# Antibody variants against a bacterial PaaI family thioesterase

Target, a bacterial PaaI family thioesterase: MKKYPFLEELGIEVLYAKDGESELAIDLTKKHTTSWGSMHGGVTMTLLDVCMSRAARSADPEESGAATIEMKVSFFQPGGQIGQRVTAKGRLLHNSGRMFFCEGEIWNGEKLVAKALGTFKLFHSATLSKS

Starting antibody Fv, with VH and VL each numbered sequentially: VH: QVQLVQSGAEVKKPGASVKVSCKASGYTFEIYYINWMRQAPGQGLEWMGWIVAIGGFTKYADKFQGRVTFTLDTSISTAYMELSRLRSDDTAVYYCARSLFSPGPFDYWGQGTLVTVSS VL: DVVMTQSPLSLPVTLGQPASISCRSSQSLLRGRGNTYLHWYLQKPGQSPQLLIYKASNRFSGVPDRFSGSGSGTDFTLKISRVEAEDVGVYYCMQTLHSPHTFGQGTKLEIK

Computed backbone of the complex, before any changes:
Amino acid sequence: MKKYPFLEELGIEVLYAKDGESELAIDLTKKHTTSWGSMHGGVTMTLLDVCMSRAARSADPEESGAATIEMKVSFFQPGGQIGQRVTAKGRLLHNSGRMFFCEGEIWNGEKLVAKALGTFKLFHSATLSKS
Amino acid sequence: QVQLVQSGAEVKKPGASVKVSCKASGYTFEIYYINWMRQAPGQGLEWMGWIVAIGGFTKYADKFQGRVTFTLDTSISTAYMELSRLRSDDTAVYYCARSLFSPGPFDYWGQGTLVTVSS
Amino acid sequence: DVVMTQSPLSLPVTLGQPASISCRSSQSLLRGRGNTYLHWYLQKPGQSPQLLIYKASNRFSGVPDRFSGSGSGTDFTLKISRVEAEDVGVYYCMQTLHSPHTFGQGTKLEIK
């Protein structure tokens, strides 16, 4: 069953997604890095986006998708080098019915790589019905 | 270098309101939560809730819902806690503390603000 | 609300001797793949609380290695291998998994 081709292409693993929390991991390869061998900031932002949206979705059993409304990312340290494993953790903080506020964190071992705060909109099958 | 500096002690009568300020410096104010706690004389600590600048989101402990309001002024890196309809058992030292993430921990605390409610 | 129960509430200790403080949560503080939302603070006389241990066993920056934390789920322990005069104060455990976040009653450590 083919789901989420973008995540599969990047090699992003979903380790946990339940009760408003998520955990992802990625093993860094050449395609994730800059020409100096450090993880691209775009990969960091993708992990943050996915872990936060997965946390939000995991709290709503009837959801059929999520859209990112906004995300603020702070980068504290380089993400890592080829051969290292990076983890992402997401948490749902607030649910106002239509809007979901989340936080995300990126770790390489004990080093905090980045943090994000983001707002997401969840859809349900009935909401996606057009007219 | 990280500092949280709170406003001074206050004396209030029952039924009044109090607004305590917490001015932050030495870090990026917008991405950290400000948590509020209180400690009645000779008693333990009680969490009241948090506020974060991004999105303007708040979380209040149920006990204080409807009586407490958290606000921010990001232009001066300052958080505020206002508690209304004060009663004598609201006498406490009120603390602000920051956390990078919502589930804590609280790594830096303000010095505390004594609020005394007496008739 | 999650009740955090500390024992003992008063802990007189001779300088240089070990001390142990226990904290019990009325609900599990473990969530996800091993995340434990239990933290320890010290409030020295006349001061604000200061962070000692976060997530059950991680020492905060600048905290001496004579402090260690352990435990899982509902039962947690803070240990001081050799008590020094500067360790006097009230120790609190705190959980941050469940809303509202809650503190234990405190353990007053005194030199005797």

All structures and binding effects here are computed rather than measured, so they may be mistaken.

1. What does VH P103R, in CDR-H3, do to the starting design? Result: It ranks far higher and becomes the current lead. Proline rests against target R91; arginine keeps that contact, despite the like charge, and adds a salt bridge to target E21. VL R31 and R33 also pair with target E21 and E23, and VH L100 reaches target F76. The gain may come from these changes collectively.

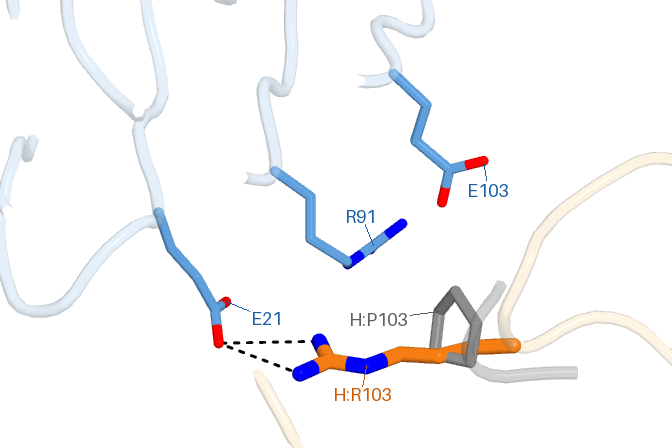
VH P103R is shown with target E21, R91 and E103, the old side chain in gray, the new in orange and the target's residues in blue. Only one of the repeated predictions is pictured each time, with dashes for its possible hydrogen bonds; the text counts only contacts that most of the models share.

2. How does VH F29L, in CDR-H1, compare with the current lead? Result: It ranks about level and is not kept. Neither side chain has a steady contact with the target. Neighboring VH E30 gains a salt bridge to target K72, without apparent benefit.

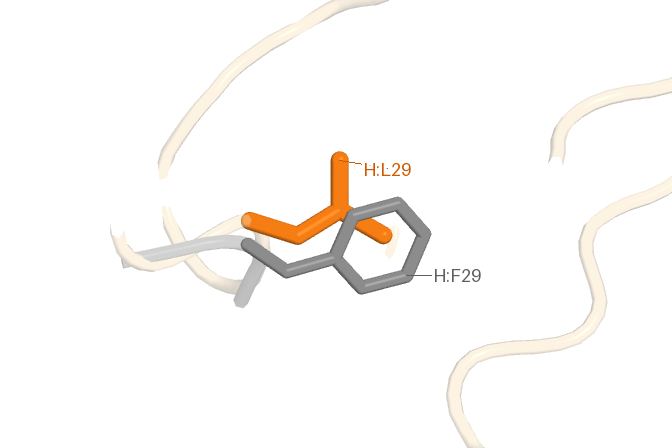
VH F29L is shown, with no target residue close enough to draw.

3. What follows from VH L100Q in CDR-H3? Result: The predicted effect is negative. Glutamine preserves leucine's backbone hydrogen bond and packing with target K115, but no longer touches target F76. A polar amide may suit this partly nonpolar patch less well than a hydrocarbon side chain.

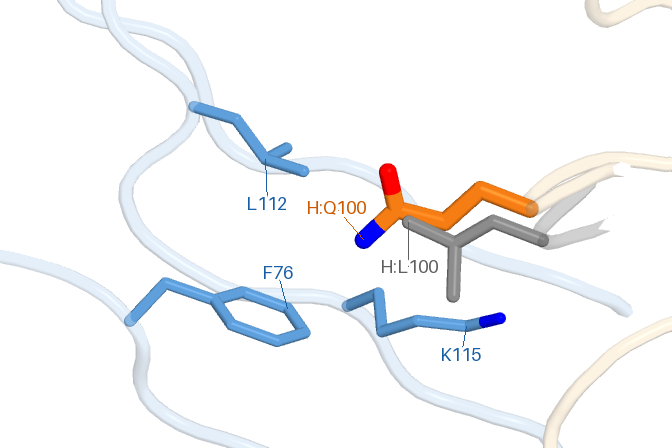
VH L100Q appears beside target F76, L112 and K115.

4. How do VH F57K and T58Q fare together in CDR-H2? Result: The candidate scores far below the current lead. VH F57 lay against target H94 and F101, while VH T58 had no steady contact. The mutant cannot be placed reliably on the target, so its contacts are unknown. Putting a charge against those rings is a plausible cause, but neither mutation is tested alone.

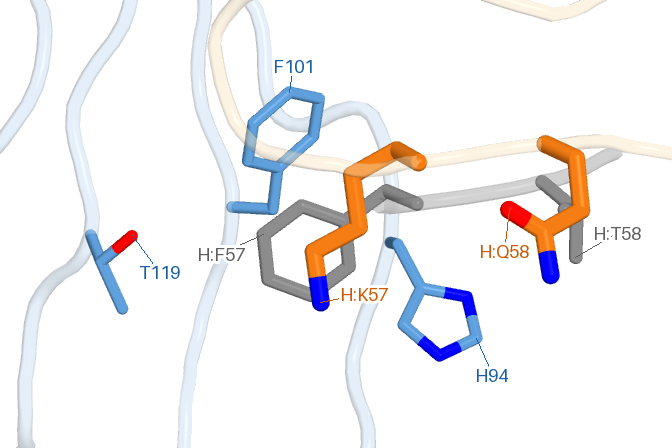
VH F57K and T58Q are drawn with target H94, F101 and T119.

5. What happens with VH L100I? Result: The predicted effect is neutral, and leucine stays. Isoleucine holds on to target K115 through packing and the backbone hydrogen bond, and touches target L112 instead of F76. The F76 contact thus seems dispensable when the side chain remains aliphatic and similar in size.

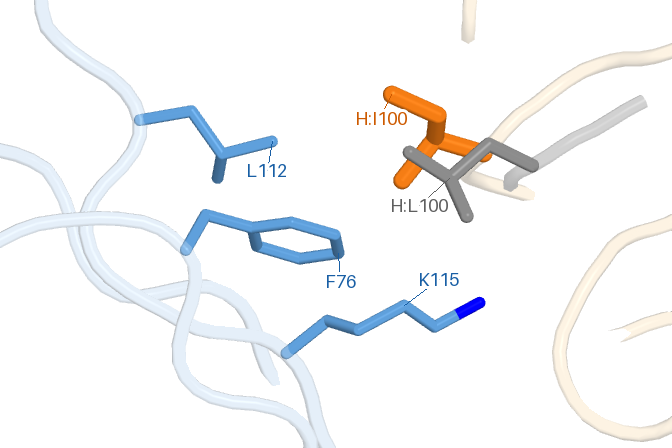
Target F76, L112 and K115 are shown around VH L100I.

6. Where does the charge-conserving mutation VH R103K rank? Result: It ranks far lower than the current lead. Lysine still lies against target R91 but makes no salt bridge to target E21. VH V52 and S102 also lose their packing with target F101 and L93. Positive charge alone is apparently not enough, and the shape of the side chain may affect how the loop settles.

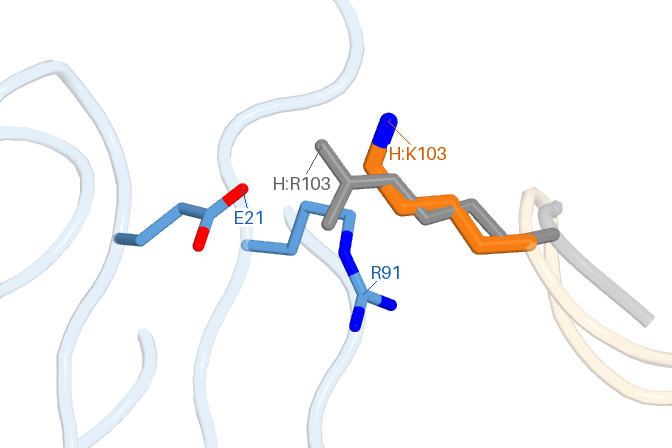
VH R103K is shown with target E21 and R91.

7. What is the effect of a larger side chain, VH L100W? Result: This candidate is expected to be a weaker binder. Tryptophan touches target F76 and L112 and keeps the backbone hydrogen bond to target K115, but stops packing against that lysine. Contacts made by VH V52, VH S102 and VL R33 also lapse, suggesting that the bulky ring shifts the fit.

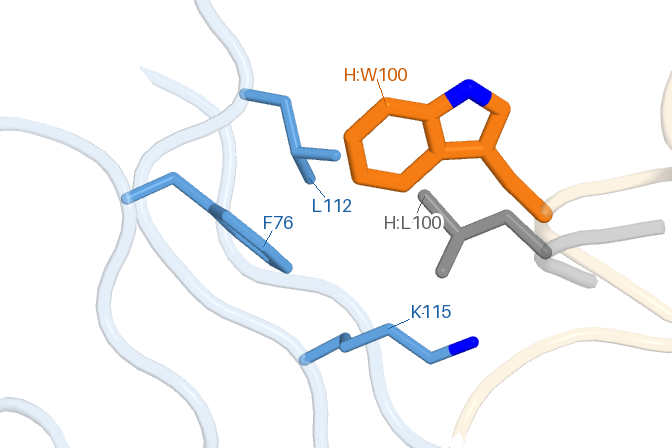
VH L100W is drawn beside target F76, L112 and K115.

8. How does VH Y33N, in CDR-H1, fare? Result: It scores about the same as the current lead, which keeps its tyrosine. That residue leans on target L93 and hydrogen-bonds to target E103, whereas asparagine only grazes target E103 and K115. The contacts do not explain why this costs so little.

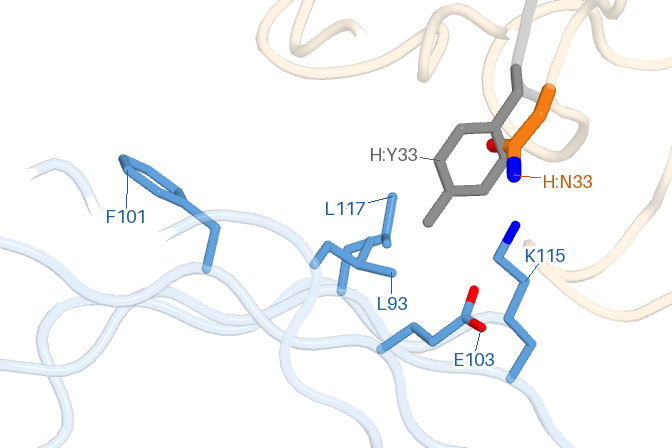
VH Y33N appears with target L93, F101, E103, K115 and L117.

9. What does an aromatic ring do in VH R103F? Result: The mutation is predicted to destabilize the complex. Phenylalanine retains the contact with target R91 but cannot form a salt bridge with target E21, and VH L100 loses touch with target F76. In this setting, those losses may outweigh any relief from removing a positive charge beside R91.

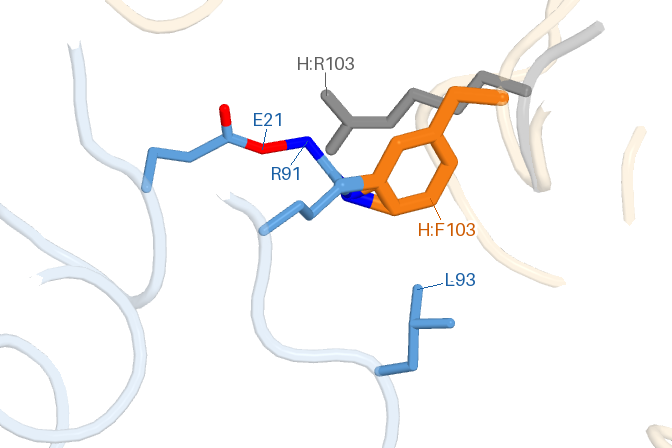
Target E21, R91 and L93 are drawn around VH R103F.

10. How does the design respond to VH F101G in CDR-H3? Result: It ranks lower. The phenyl ring covered target E103, E105, L112 and K115, while glycine makes only glancing contact. The backbone hydrogen bonds from VH I31 and L100 to target K115 disappear too, so the ring probably both fills space and steadies its neighbors.

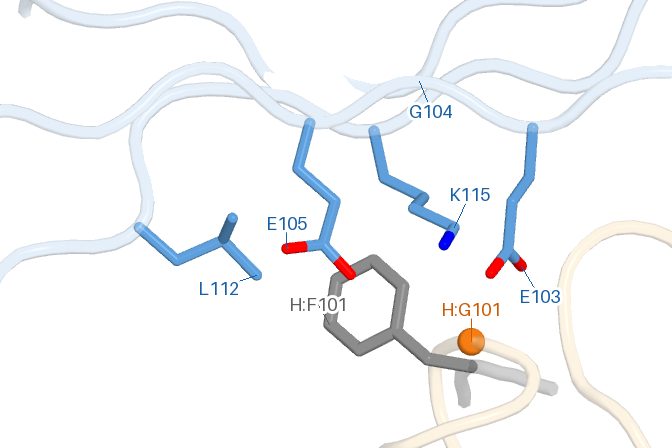
VH F101G is shown with target E103, G104, E105, L112 and K115.

11. What comes of VH S102R, also in CDR-H3? Result: The predicted effect is strongly negative. Serine touched target L93 and hydrogen-bonded to target E103 through both side chain and backbone. With arginine, no dependable bound arrangement emerges. A long side chain may simply not fit, even with a glutamate nearby.

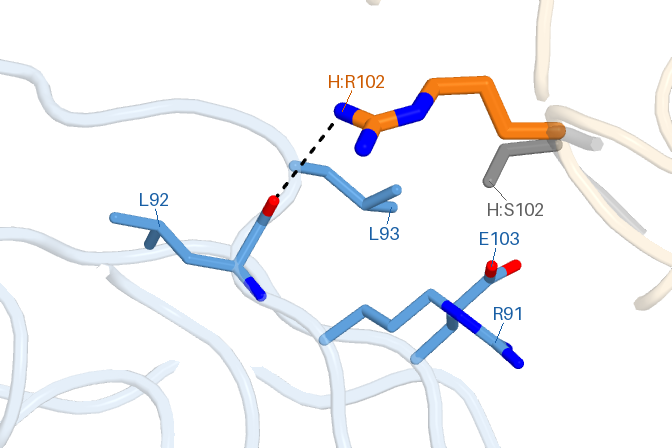
VH S102R appears beside target R91, L92, L93 and E103.

12. Where does VH L100R place? Result: It scores below the current lead. Arginine keeps the backbone hydrogen bond and packing with target K115, and trades target F76 for L112, just as isoleucine does. Since those contacts match, the likely difference is chemistry: a charged group on a partly nonpolar patch that includes a lysine.

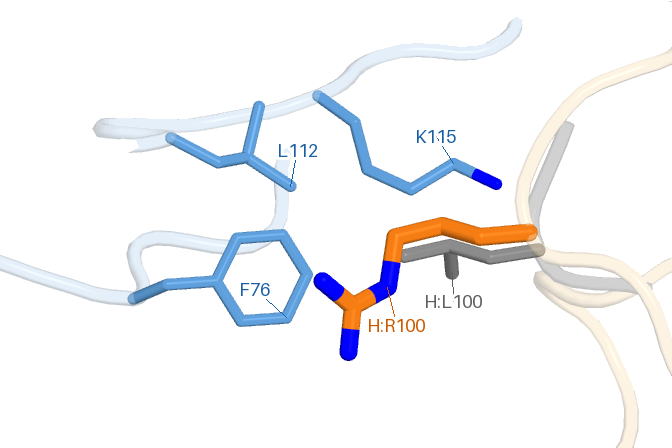
VH L100R is drawn with target F76, L112 and K115.

13. What happens when VH T28D in CDR-H1 is combined with VL N35D in CDR-L1? Result: The pair is predicted to stabilize the complex, and both mutations join the current lead. VH T28 had no steady contact, and VL N35 only brushed target K89. Now VH D28 and E30 form salt bridges with target K72, and VL D35 forms one with K89, although VL R33 loses its bridge to target E23. Matching lysines with acids probably helps, but neither mutation can be credited separately.

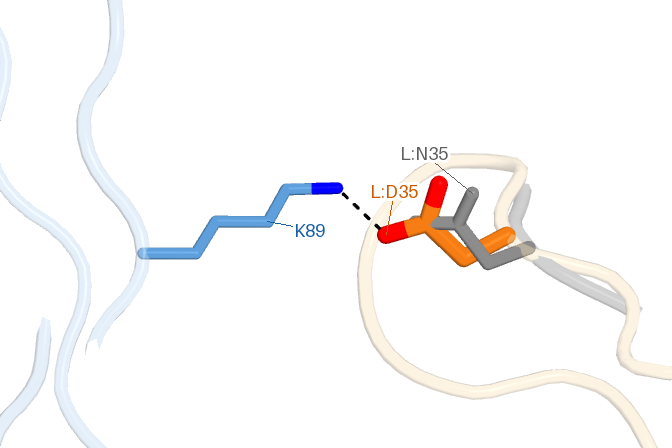
VL N35D is shown with target K89.

14. How does VH R103V fare in this background? Result: It ranks about level with the current lead, so arginine stays. Valine keeps the contact with target R91 and removes the like charge there, but the bridge to target E21 goes, as does that between VH D28 and target K72. Arginine's bridge is therefore not essential here. The contacts do not explain why valine is tolerated when lysine and phenylalanine were not, though the background differs.

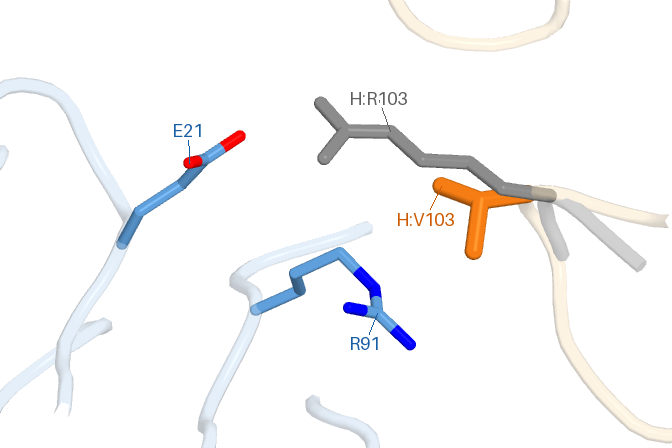
VH R103V appears with target E21 and R91.

15. What is predicted for VH F101E? Result: The candidate is expected to be a much weaker binder. Of the ring's contacts with target E103, E105, L112 and K115, glutamate retains only E105, where it brings two negative charges together. Repulsion on top of lost packing would explain a steeper fall than with glycine.

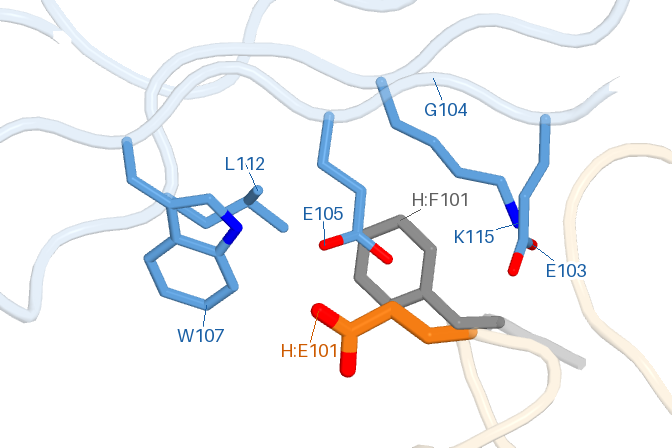
VH F101E is drawn with target E103, G104, E105, W107, L112 and K115.

16. What does VH F57I do in CDR-H2? Result: It scores above the current lead and is carried forward. Isoleucine stays against target H94 and F101 while giving up target T119. VH I31 gains packing with target K115 and L117, though VH W50 and V52 lose contacts and VH E30 now touches target K72 without a salt bridge. A smaller hydrophobic side chain may let the loops sit more comfortably.

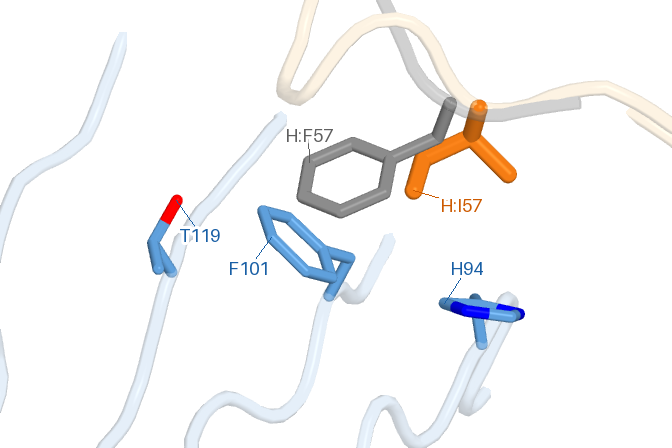
Target H94, F101 and T119 are shown around VH F57I.

17. How does VH S102N compare? Result: Its predicted effect is negative, and serine stays. Asparagine lies against target R91 and L93 and keeps the backbone hydrogen bond to target E103, but loses serine's side-chain hydrogen bonds to R91 and E103. Together with the arginine result, this suggests a site suited to a small hydroxyl group.

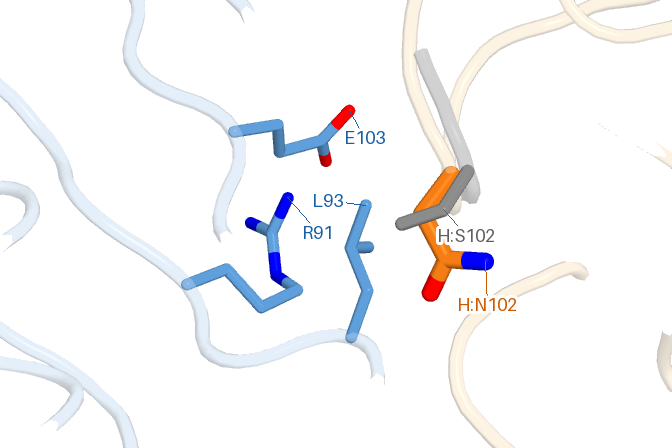
VH S102N is shown beside target R91, L93 and E103.

The best design overall is candidate 16, which carries VH T28D, F57I and P103R with VL N35D. It ranks far higher than the start, and its interface is predicted with confidence.

Final sequence: VH: QVQLVQSGAEVKKPGASVKVSCKASGYDFEIYYINWMRQAPGQGLEWMGWIVAIGGITKYADKFQGRVTFTLDTSISTAYMELSRLRSDDTAVYYCARSLFSRGPFDYWGQGTLVTVSS VL: DVVMTQSPLSLPVTLGQPASISCRSSQSLLRGRGDTYLHWYLQKPGQSPQLLIYKASNRFSGVPDRFSGSGSGTDFTLKISRVEAEDVGVYYCMQTLHSPHTFGQGTKLEIK

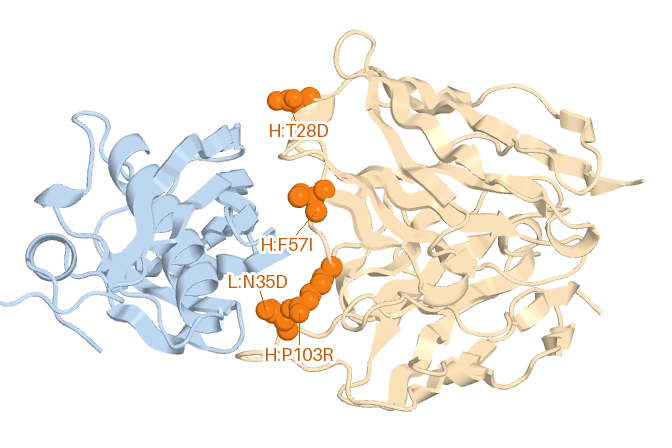
The whole final complex is shown with the target in pale blue, the binder in pale orange and side chains that differ from the start as orange spheres.

The predictions favor a binder that rests CDR-H3 on the target's strands. They prefer a medium aliphatic residue, leucine or isoleucine, at VH 100 beside target K115; phenylalanine at VH 101 across target E105, W107, L112 and K115; and serine at VH 102, hydrogen-bonded to target R91 and E103. At VH 103 they favor arginine, which reaches target E21, although valine does about as well once the two aspartates are present.

Around this core, they favor a compact hydrophobic residue at VH 57 against target H94 and F101, and aspartates at VH 28 and VL 35, tested only together, facing target K72 and K89. VH I31, VH I54, VL R31 and VL R33 also contact the target but are never varied, while VH F29L and Y33N make little difference.

The predictions argue against glutamine, arginine or tryptophan at VH 100, glycine or an acid at VH 101, larger side chains at VH 102, and proline, lysine or phenylalanine at VH 103, as well as the combination of VH F57K and T58Q.